Designing a nanobody against a bacterial P-II nitrogen regulator

Our starting design is a nanobody that rests against a mostly helical face of a bacterial P-II family nitrogen regulator, touching it with all three CDR loops and part of its framework. The structures and effects described here come from computation, not experiment.

Target sequence: MKEIRAYVQPFVLGRLVQSLMEIPGFPGMSVLDCDGFGRVLVDSGQSFDPFISKKRIEIIVEDDMVDQVVGIIVSRAHTGRPGDGRIFLFDVLESISIRTGERHSGG

Starting nanobody: EVQLVESGGGQVETGGSLRLSCQASGSWSSVDGVAWFRQRPGKEREFVATIHREIDFTTYGSSVKGRFTISRDNAKSTVYLQMNSLKPEDTAVYYCYALLEEGTSWGQGTQVTVSS

Computed backbone of the complex, before any changes:
């Protein structure tokens, strides 16, 4: 079980969500507004605000769905310009239902 | 509107190879990416592979990684699936799937049968 964490430009979010929701068995996602700050996010000589708006997407999936989801994120979020964002993959050690206390091992 | 036509399906023995093609009619430039899915008897459709239209980025389902290779020829508006070391478990209807600027498109499918 993995967490897919992606930082994408806000304008691609709509079409990305539409494509992800069409995947059979897609578990859903969380979306957060965030402002990023980094070396590649600051345009020299013209920028007065170094923060760049992104959407942070969090998706928890079984290992066998990871590559399908990553493929869709890249296909939908790619523009070829700086600032397209990045995907991180994390191992999930355990999932715990708040309602029931049931535990599911990530590995 | 983009329409997808799969070809190259057929019967092959275990250990054999097949090459599937997915040709798009309509505007190739409106395609963001192409994927292959398959539906095995009695199962739901499962992911096989994706390819981005412009960059060299591909992903593969775990059951086919190392045996299948997805590729494209943008001049022909075509995506290929090279399937090597075929197993009876690869028997399925294979579907081409396109992510478009607006919406998605599915092909009609091509049957692949791998005999033991």
């Amino acid at each position: 079980m993995k967490e897919i964490r992606a930082y994408v430009q806000p304008f691609v979010l709509g079409r990305l969500v539409q494509s992800l929701m069409e995947i059979p068995g897609f578990p859903g996602m969380s979306v957060l507004d965030c402002d990023g700050f980094g070396r590649v996010l600051v345009d020299s000589g013209q920028s007065f605000d170094p923060f760049i708006s992104k959407k942070r997407i969090e998706i928890i999936v079984e290992d066998d769905m990871v590559d399908q989801v990553v493929g869709i994120i890249v296909s939908r979020a790619h523009t070829g310009r700086p600032g397209d964002g990045r995907i991180f993959l994390f191992d999930v050690l355990e999932s715990i239902s708040i309602r029931t206390g049931e535990r599911h091992s990530g590995g | 509107e983009v329409q997808l036509v799969e070809s190259g399906g057929g019967q092959v023995e275990t250990g054999g190879s097949l090459r599937l093609s997915c040709q798009a009619s309509g505007s190739w430039s409106s395609v963001d990416g192409v994927a292959w899915f398959r539906q095995r008897p009695g199962k739901e459709r499962e992911f096989v592979a994706t390819i981005h239209r412009e960059i060299d980025f591909t992903t593969y389902g775990s059951s086919v990684k190392g045996r299948f290779t997805i590729s494209r020829d943008n001049a022909k508006s075509t995506v290929y699936l090279q399937m090597n070391s075929l197993k009876p478990e690869d028997t399925a209807v294979y579907y081409c799937y396109a992510l478009l600027e607006e919406g998605t498109s599915w092909g009609q499918g091509t049957q692949v049968t791998v005999s033991s």

Numbering runs sequentially along each chain, not by an antibody scheme. The nanobody's framework residues Phe37, Phe47 and Lys65, with Thr59 of CDR2, hold the target's Asp67 and Gln68. Further along, CDR2 covers the target's Val70, Val74 and His78, while CDR1 and CDR3 converge on its Arg76. Each round alters the nanobody and is compared with the baseline, the best design so far.

What happens when Thr50→Ser in CDR2 is combined with Gly103→Pro in CDR3? Predicted affinity decreases. Position 50 only grazes the target's Gly71 either way, but proline lacks the backbone hydrogen bond that glycine makes to its Arg76. New contacts from the nanobody's Glu101 and Thr104 to the target's Arg15 and Glu22 do not compensate. Proline's rigidity may be responsible, though the two substitutions cannot be separated.

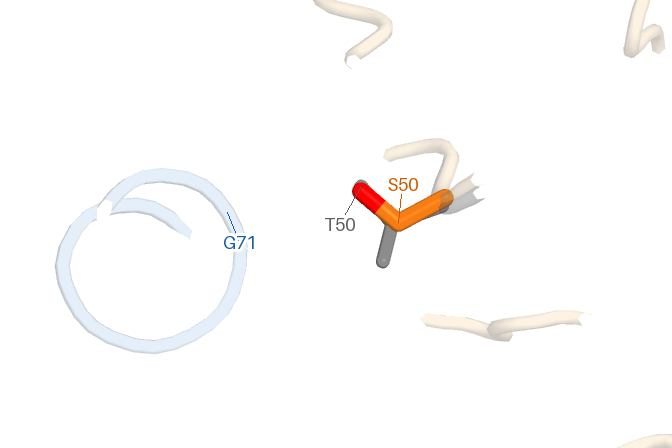
Thr50→Ser near the target's Gly71, with the old side chain gray, the new one orange and target residues blue. Only one of the repeated predictions is pictured each time, with dashes for its possible hydrogen bonds; the description keeps to bonds found in a majority of the models.

How does Leu99→Asn in CDR3 fare? It is strongly disfavored by the calculation. Leucine lies against the target's Ile72 and Arg76, whereas the asparagine variant yields no reliable binding pose. A polar amide is probably a poor replacement for hydrocarbon on this patch.

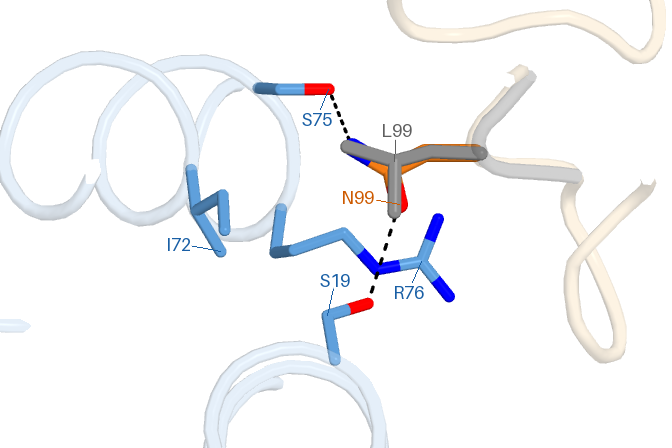
Leu99→Asn with the target's Ser19, Ile72, Ser75 and Arg76.

What about Gly33→Asn in CDR1? Predicted affinity is essentially unchanged. Where glycine only brushes the target's Ser75, asparagine packs against it and forms a hydrogen bond. However, the nanobody's His52, Phe57 and Leu99 lose their packing on the target's Val74, Val70 and Ile72, respectively, so gain and loss seem to cancel.

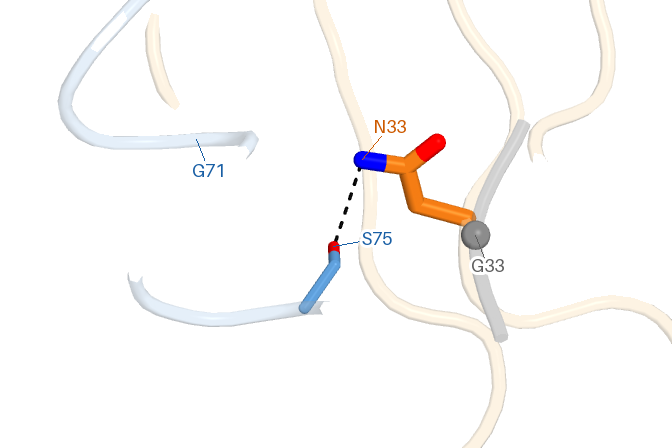
Gly33→Asn with the target's Gly71 and Ser75.

Suppose we pair Phe57→Met in CDR2 with Gly103→Trp: what follows? The predicted effect is strongly negative. In the baseline, Phe57 covers the target's Val70 and Val74, and Gly103 bonds to its Arg76. The variant has no dependable pose, so we can neither inspect new contacts nor divide the blame.

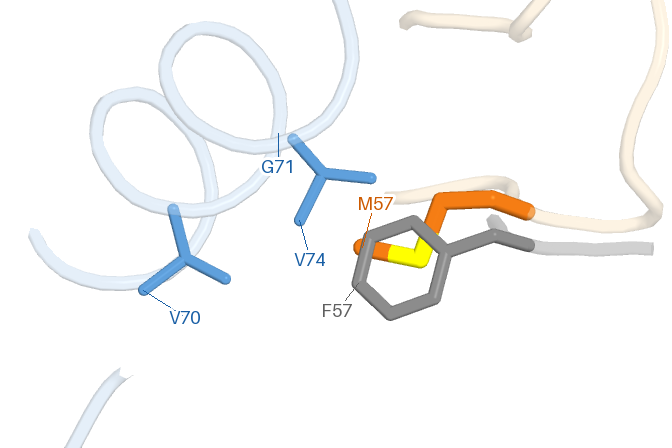
Phe57→Met with the target's Val70, Gly71 and Val74.

Does Thr104→Ala in CDR3 make a difference? The predicted effect is neutral. Threonine just reaches the target's Glu22 and Arg76, and alanine makes no consistent contact, so there is apparently little to lose. The starting design remains the baseline.

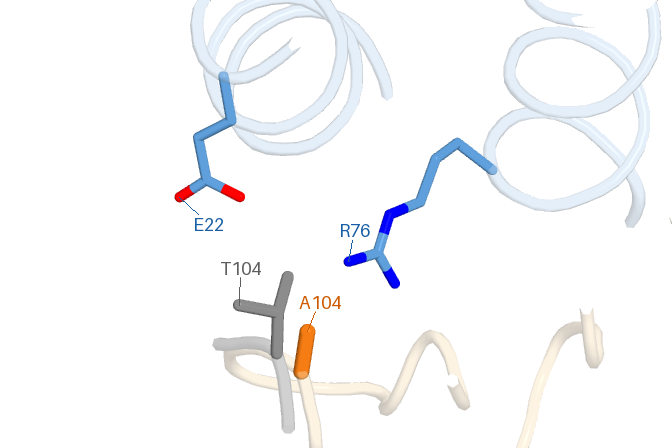
Thr104→Ala with the target's Glu22 and Arg76.

What does Tyr97→Trp do at the base of CDR3? Predicted affinity increases. Tyrosine hardly reaches the target's Glu22, but tryptophan packs against both Glu22 and Ile72. The nanobody's Thr104 now also touches and hydrogen-bonds to Glu22. The larger ring plausibly fills a gap, and Trp97 joins the baseline.

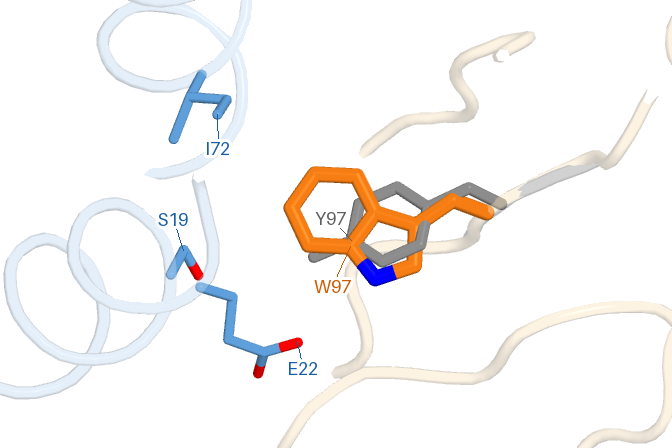
Tyr97→Trp with the target's Ser19, Glu22 and Ile72.

And His52→Val in CDR2? It outperforms the baseline in silico and is carried forward. By now histidine touches the target's Val74, Ser75 and His78; valine keeps only the first two. The contacts alone do not explain the gain, though a compact nonpolar group may suit Val74 better than a polar ring does.

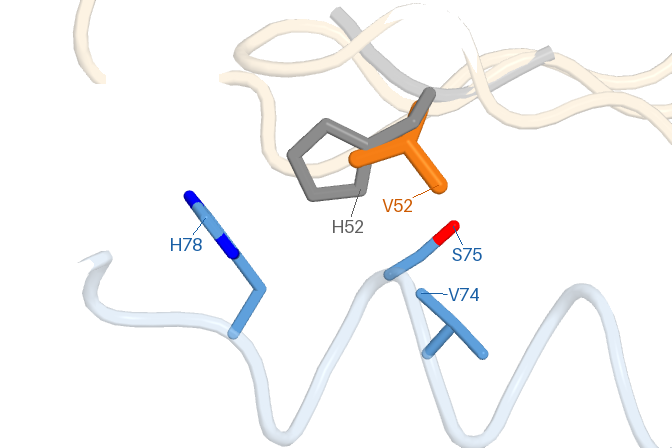
His52→Val with the target's Val74, Ser75 and His78.

How do Leu99→Met and Leu100→Val behave together in CDR3? The pair is favored by the calculation, and both enter the baseline. Methionine retains leucine's packing on the target's Ile72 and Arg76 and adds Ser19 and Ser75, while position 100 keeps its backbone hydrogen bond to Arg76. A longer, flexible nonpolar chain is an attractive explanation, but neither substitution is tested alone.

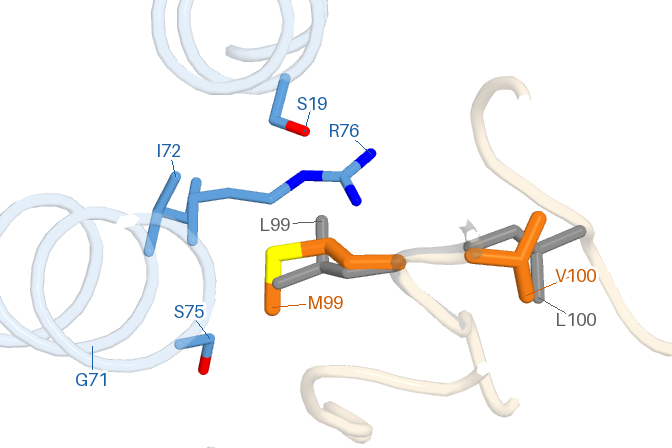
Leu99→Met and Leu100→Val with the target's Ser19, Ile72, Ser75 and Arg76.

What does Phe57→Met do by itself? Predicted affinity is lower. The ring spans the target's Val70 and Val74, while methionine reaches only Val74, suggesting that breadth matters here. The target's Glu22 also trades a hydrogen bond with the nanobody's Trp97 for one with Trp106.

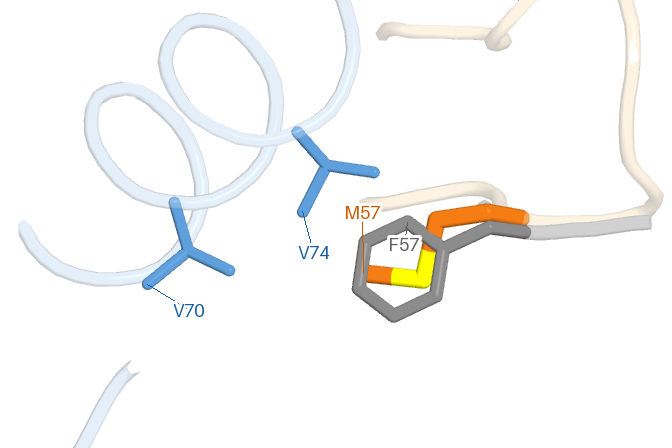
Phe57→Met with the target's Val70 and Val74.

What comes of Gly103→His? It performs about as well as the baseline in silico. Histidine preserves the hydrogen bond to the target's Arg76, which uses the backbone and needs no particular side chain. Another backbone bond to Arg76 simply moves from the nanobody's Val100 to Glu101.

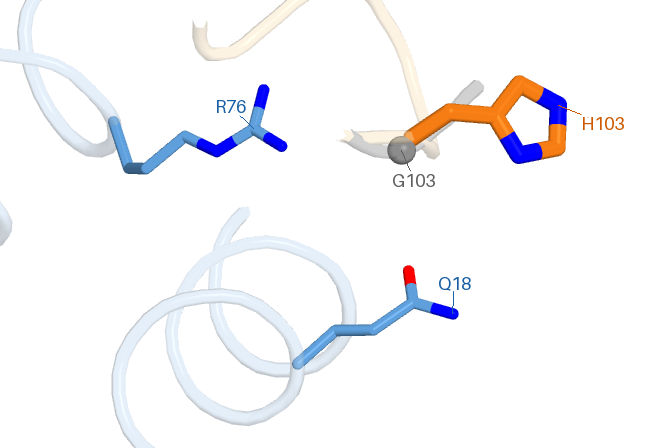
Gly103→His with the target's Gln18 and Arg76.

Where does Asp32→Leu in CDR1 take us? Predicted affinity decreases. In this baseline, aspartate forms salt bridges with the target's Arg15 and Arg76 and packs against Ser75 and Arg76. Leucine keeps only the packing on Arg76, and the nanobody's Glu54 and Met99 lose packing on the target's His78 and Ser19. Two positive charges evidently call for an acidic partner.

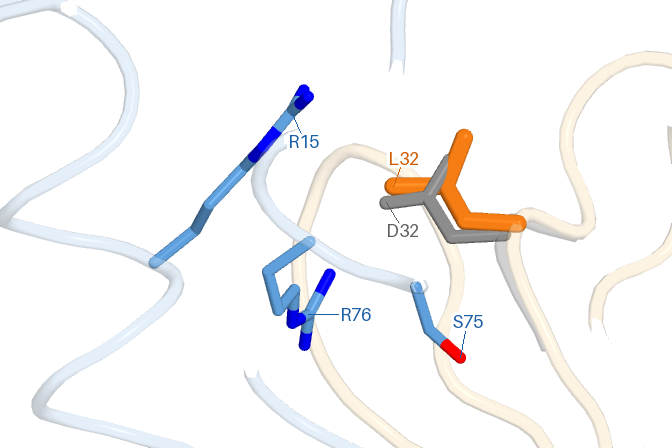
Asp32→Leu with the target's Arg15, Ser75 and Arg76.

How does CDR2 respond to Glu54→Asp with Ile55→Leu? Predicted affinity holds roughly steady. The shorter aspartate gives up glutamate's hydrogen bond to the target's His78 and scarcely touches it, while leucine packs there as isoleucine does. Elsewhere, the nanobody's Trp106 gains a hydrogen bond to the target's Glu22, and Asp32 loses its packing on the target's Ser75. This edge looks forgiving, though effects could be offsetting.

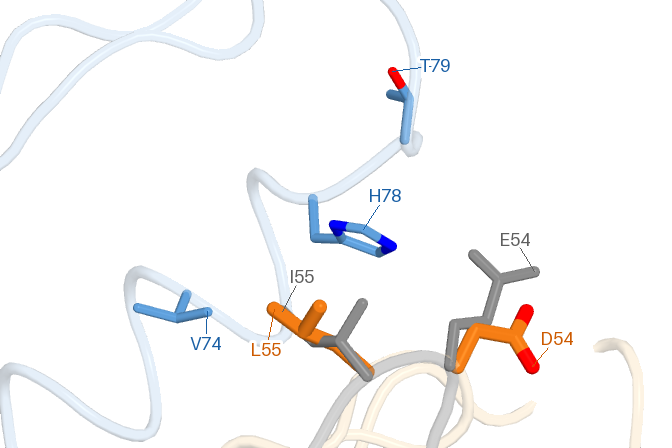
Glu54→Asp and Ile55→Leu with the target's Val74, His78 and Thr79.

What is the effect of Gly103→Ser? The calculation shows no clear preference. Serine keeps the backbone bond to the target's Arg76, and the nanobody's Glu101 again takes over from Val100. The hydroxyl appears to add nothing.

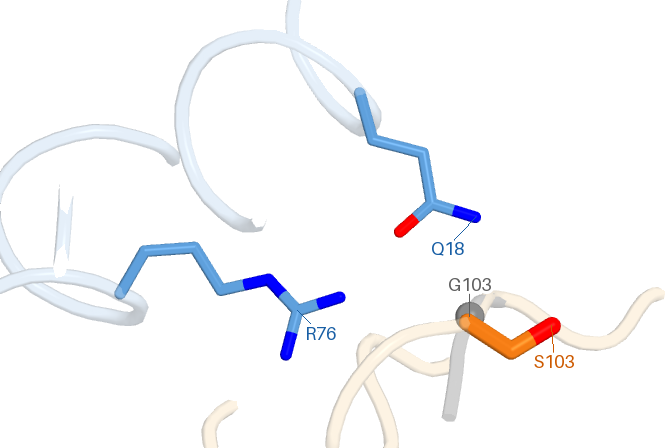
Gly103→Ser with the target's Gln18 and Arg76.

What if the substitution is Phe57→Ser? Predicted affinity is far lower, and no trustworthy pose emerges. A small polar side chain presumably cannot cover the target's Val70 and Val74 as the ring does. Methionine's milder penalty on the same baseline fits a need for nonpolar bulk.

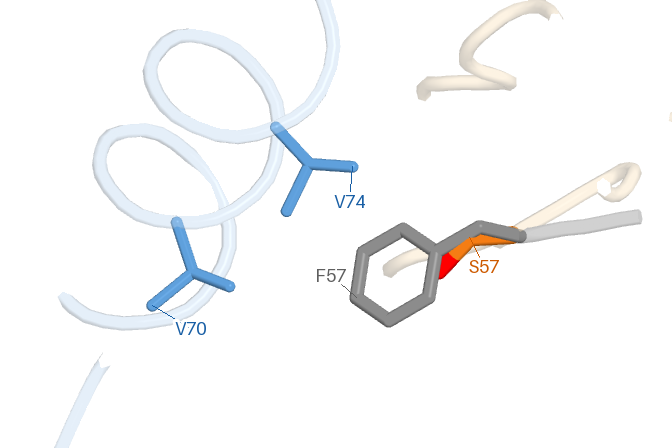
Phe57→Ser, overlaid on the earlier design's pose, with the target's Val70 and Val74.

How does Gly103→Ala compare? Predicted affinity stays about level. The backbone bond to the target's Arg76 survives, with the same handover from the nanobody's Val100 to Glu101. Glycine's special flexibility thus seems unnecessary, although no replacement earns a place in the baseline.

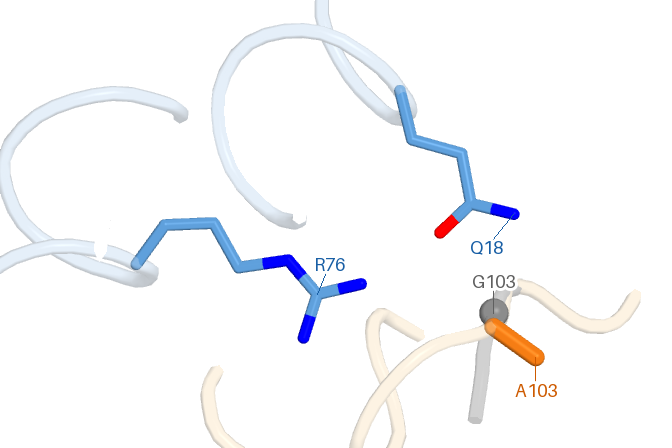
Gly103→Ala with the target's Gln18 and Arg76.

What results from Ile51→Pro in CDR2? The variant underperforms badly in silico. Both residues make only glancing contact with the target's Ser75. The nanobody's Phe37 loses its packing on the target's Gln68, while Trp106 gains a hydrogen bond to the target's Glu22. These shifts hardly explain so large a drop; proline, which lacks a backbone NH, may distort the strand supporting CDR2.

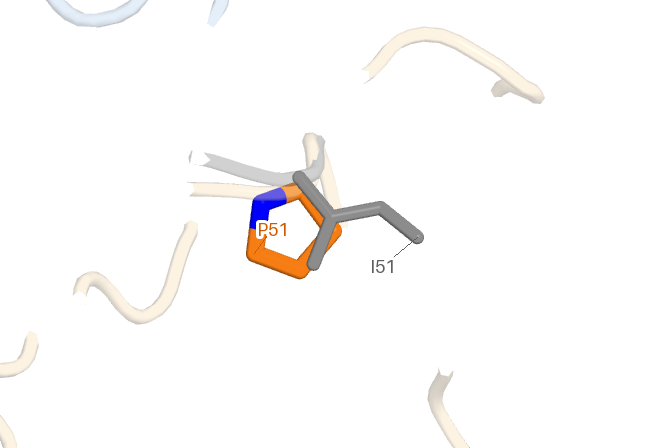
Ile51→Pro, with no target residue near enough to be drawn.

What does the calculation make of Thr59→Asn in CDR2? The predicted effect is negative. Both residues pack against the target's Asp67 and hydrogen-bond to its backbone. The nanobody's Thr50 loses its packing on the target's Gly71, while Thr104 gains packing on the target's Ser19. The contacts give no clear cause, and the baseline stands.

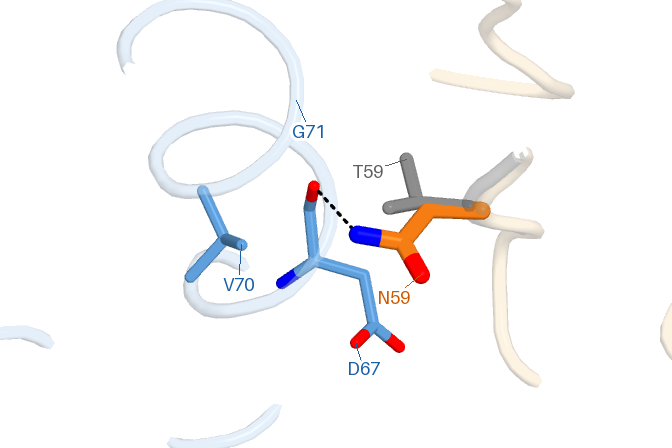
Thr59→Asn with the target's Asp67, Val70 and Gly71.

The best design overall carries His52→Val, Tyr97→Trp, Leu99→Met and Leu100→Val. Its predicted affinity is far higher than the starting design's, and its interface is modelled with confidence.

Final nanobody: EVQLVESGGGQVETGGSLRLSCQASGSWSSVDGVAWFRQRPGKEREFVATIVREIDFTTYGSSVKGRFTISRDNAKSTVYLQMNSLKPEDTAVYYCWAMVEEGTSWGQGTQVTVSS

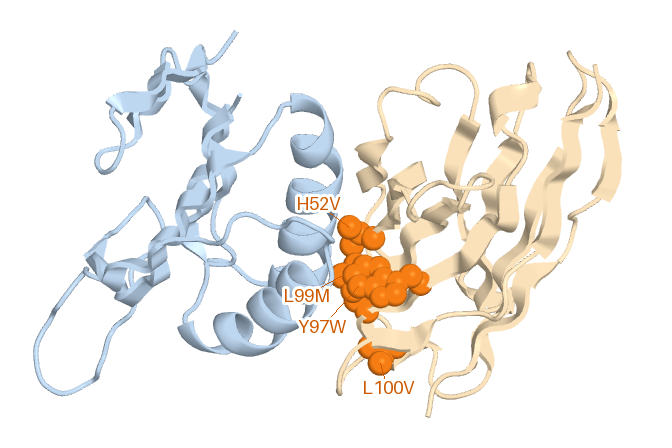
The final complex, with the target pale blue, the nanobody pale orange and the side chains that differ from the start as orange spheres.

So what does this target want? The predictions favor nonpolar coverage of its helical face: a broad aromatic ring at nanobody position 57 over the target's Val70 and Val74, a compact valine at 52, tryptophan at 97 against its Glu22 and Ile72, and a nonpolar chain at 99, with methionine favored alongside Val100. Around that core, they favor an acid at 32 facing the target's Arg15 and Arg76, a CDR3 backbone that can hydrogen-bond to Arg76, and threonine over asparagine at 59. The nanobody's Phe37, Phe47 and Lys65 hold the target's Asp67 and Gln68 in the final model but are never varied.

There is latitude at nanobody positions 54 and 55, and for alanine, serine or histidine at 103, while proline and tryptophan there appear only in disfavored pairs. The calculations argue against small polar residues at 57 or 99, against removing the charge at 32, and against proline at 51.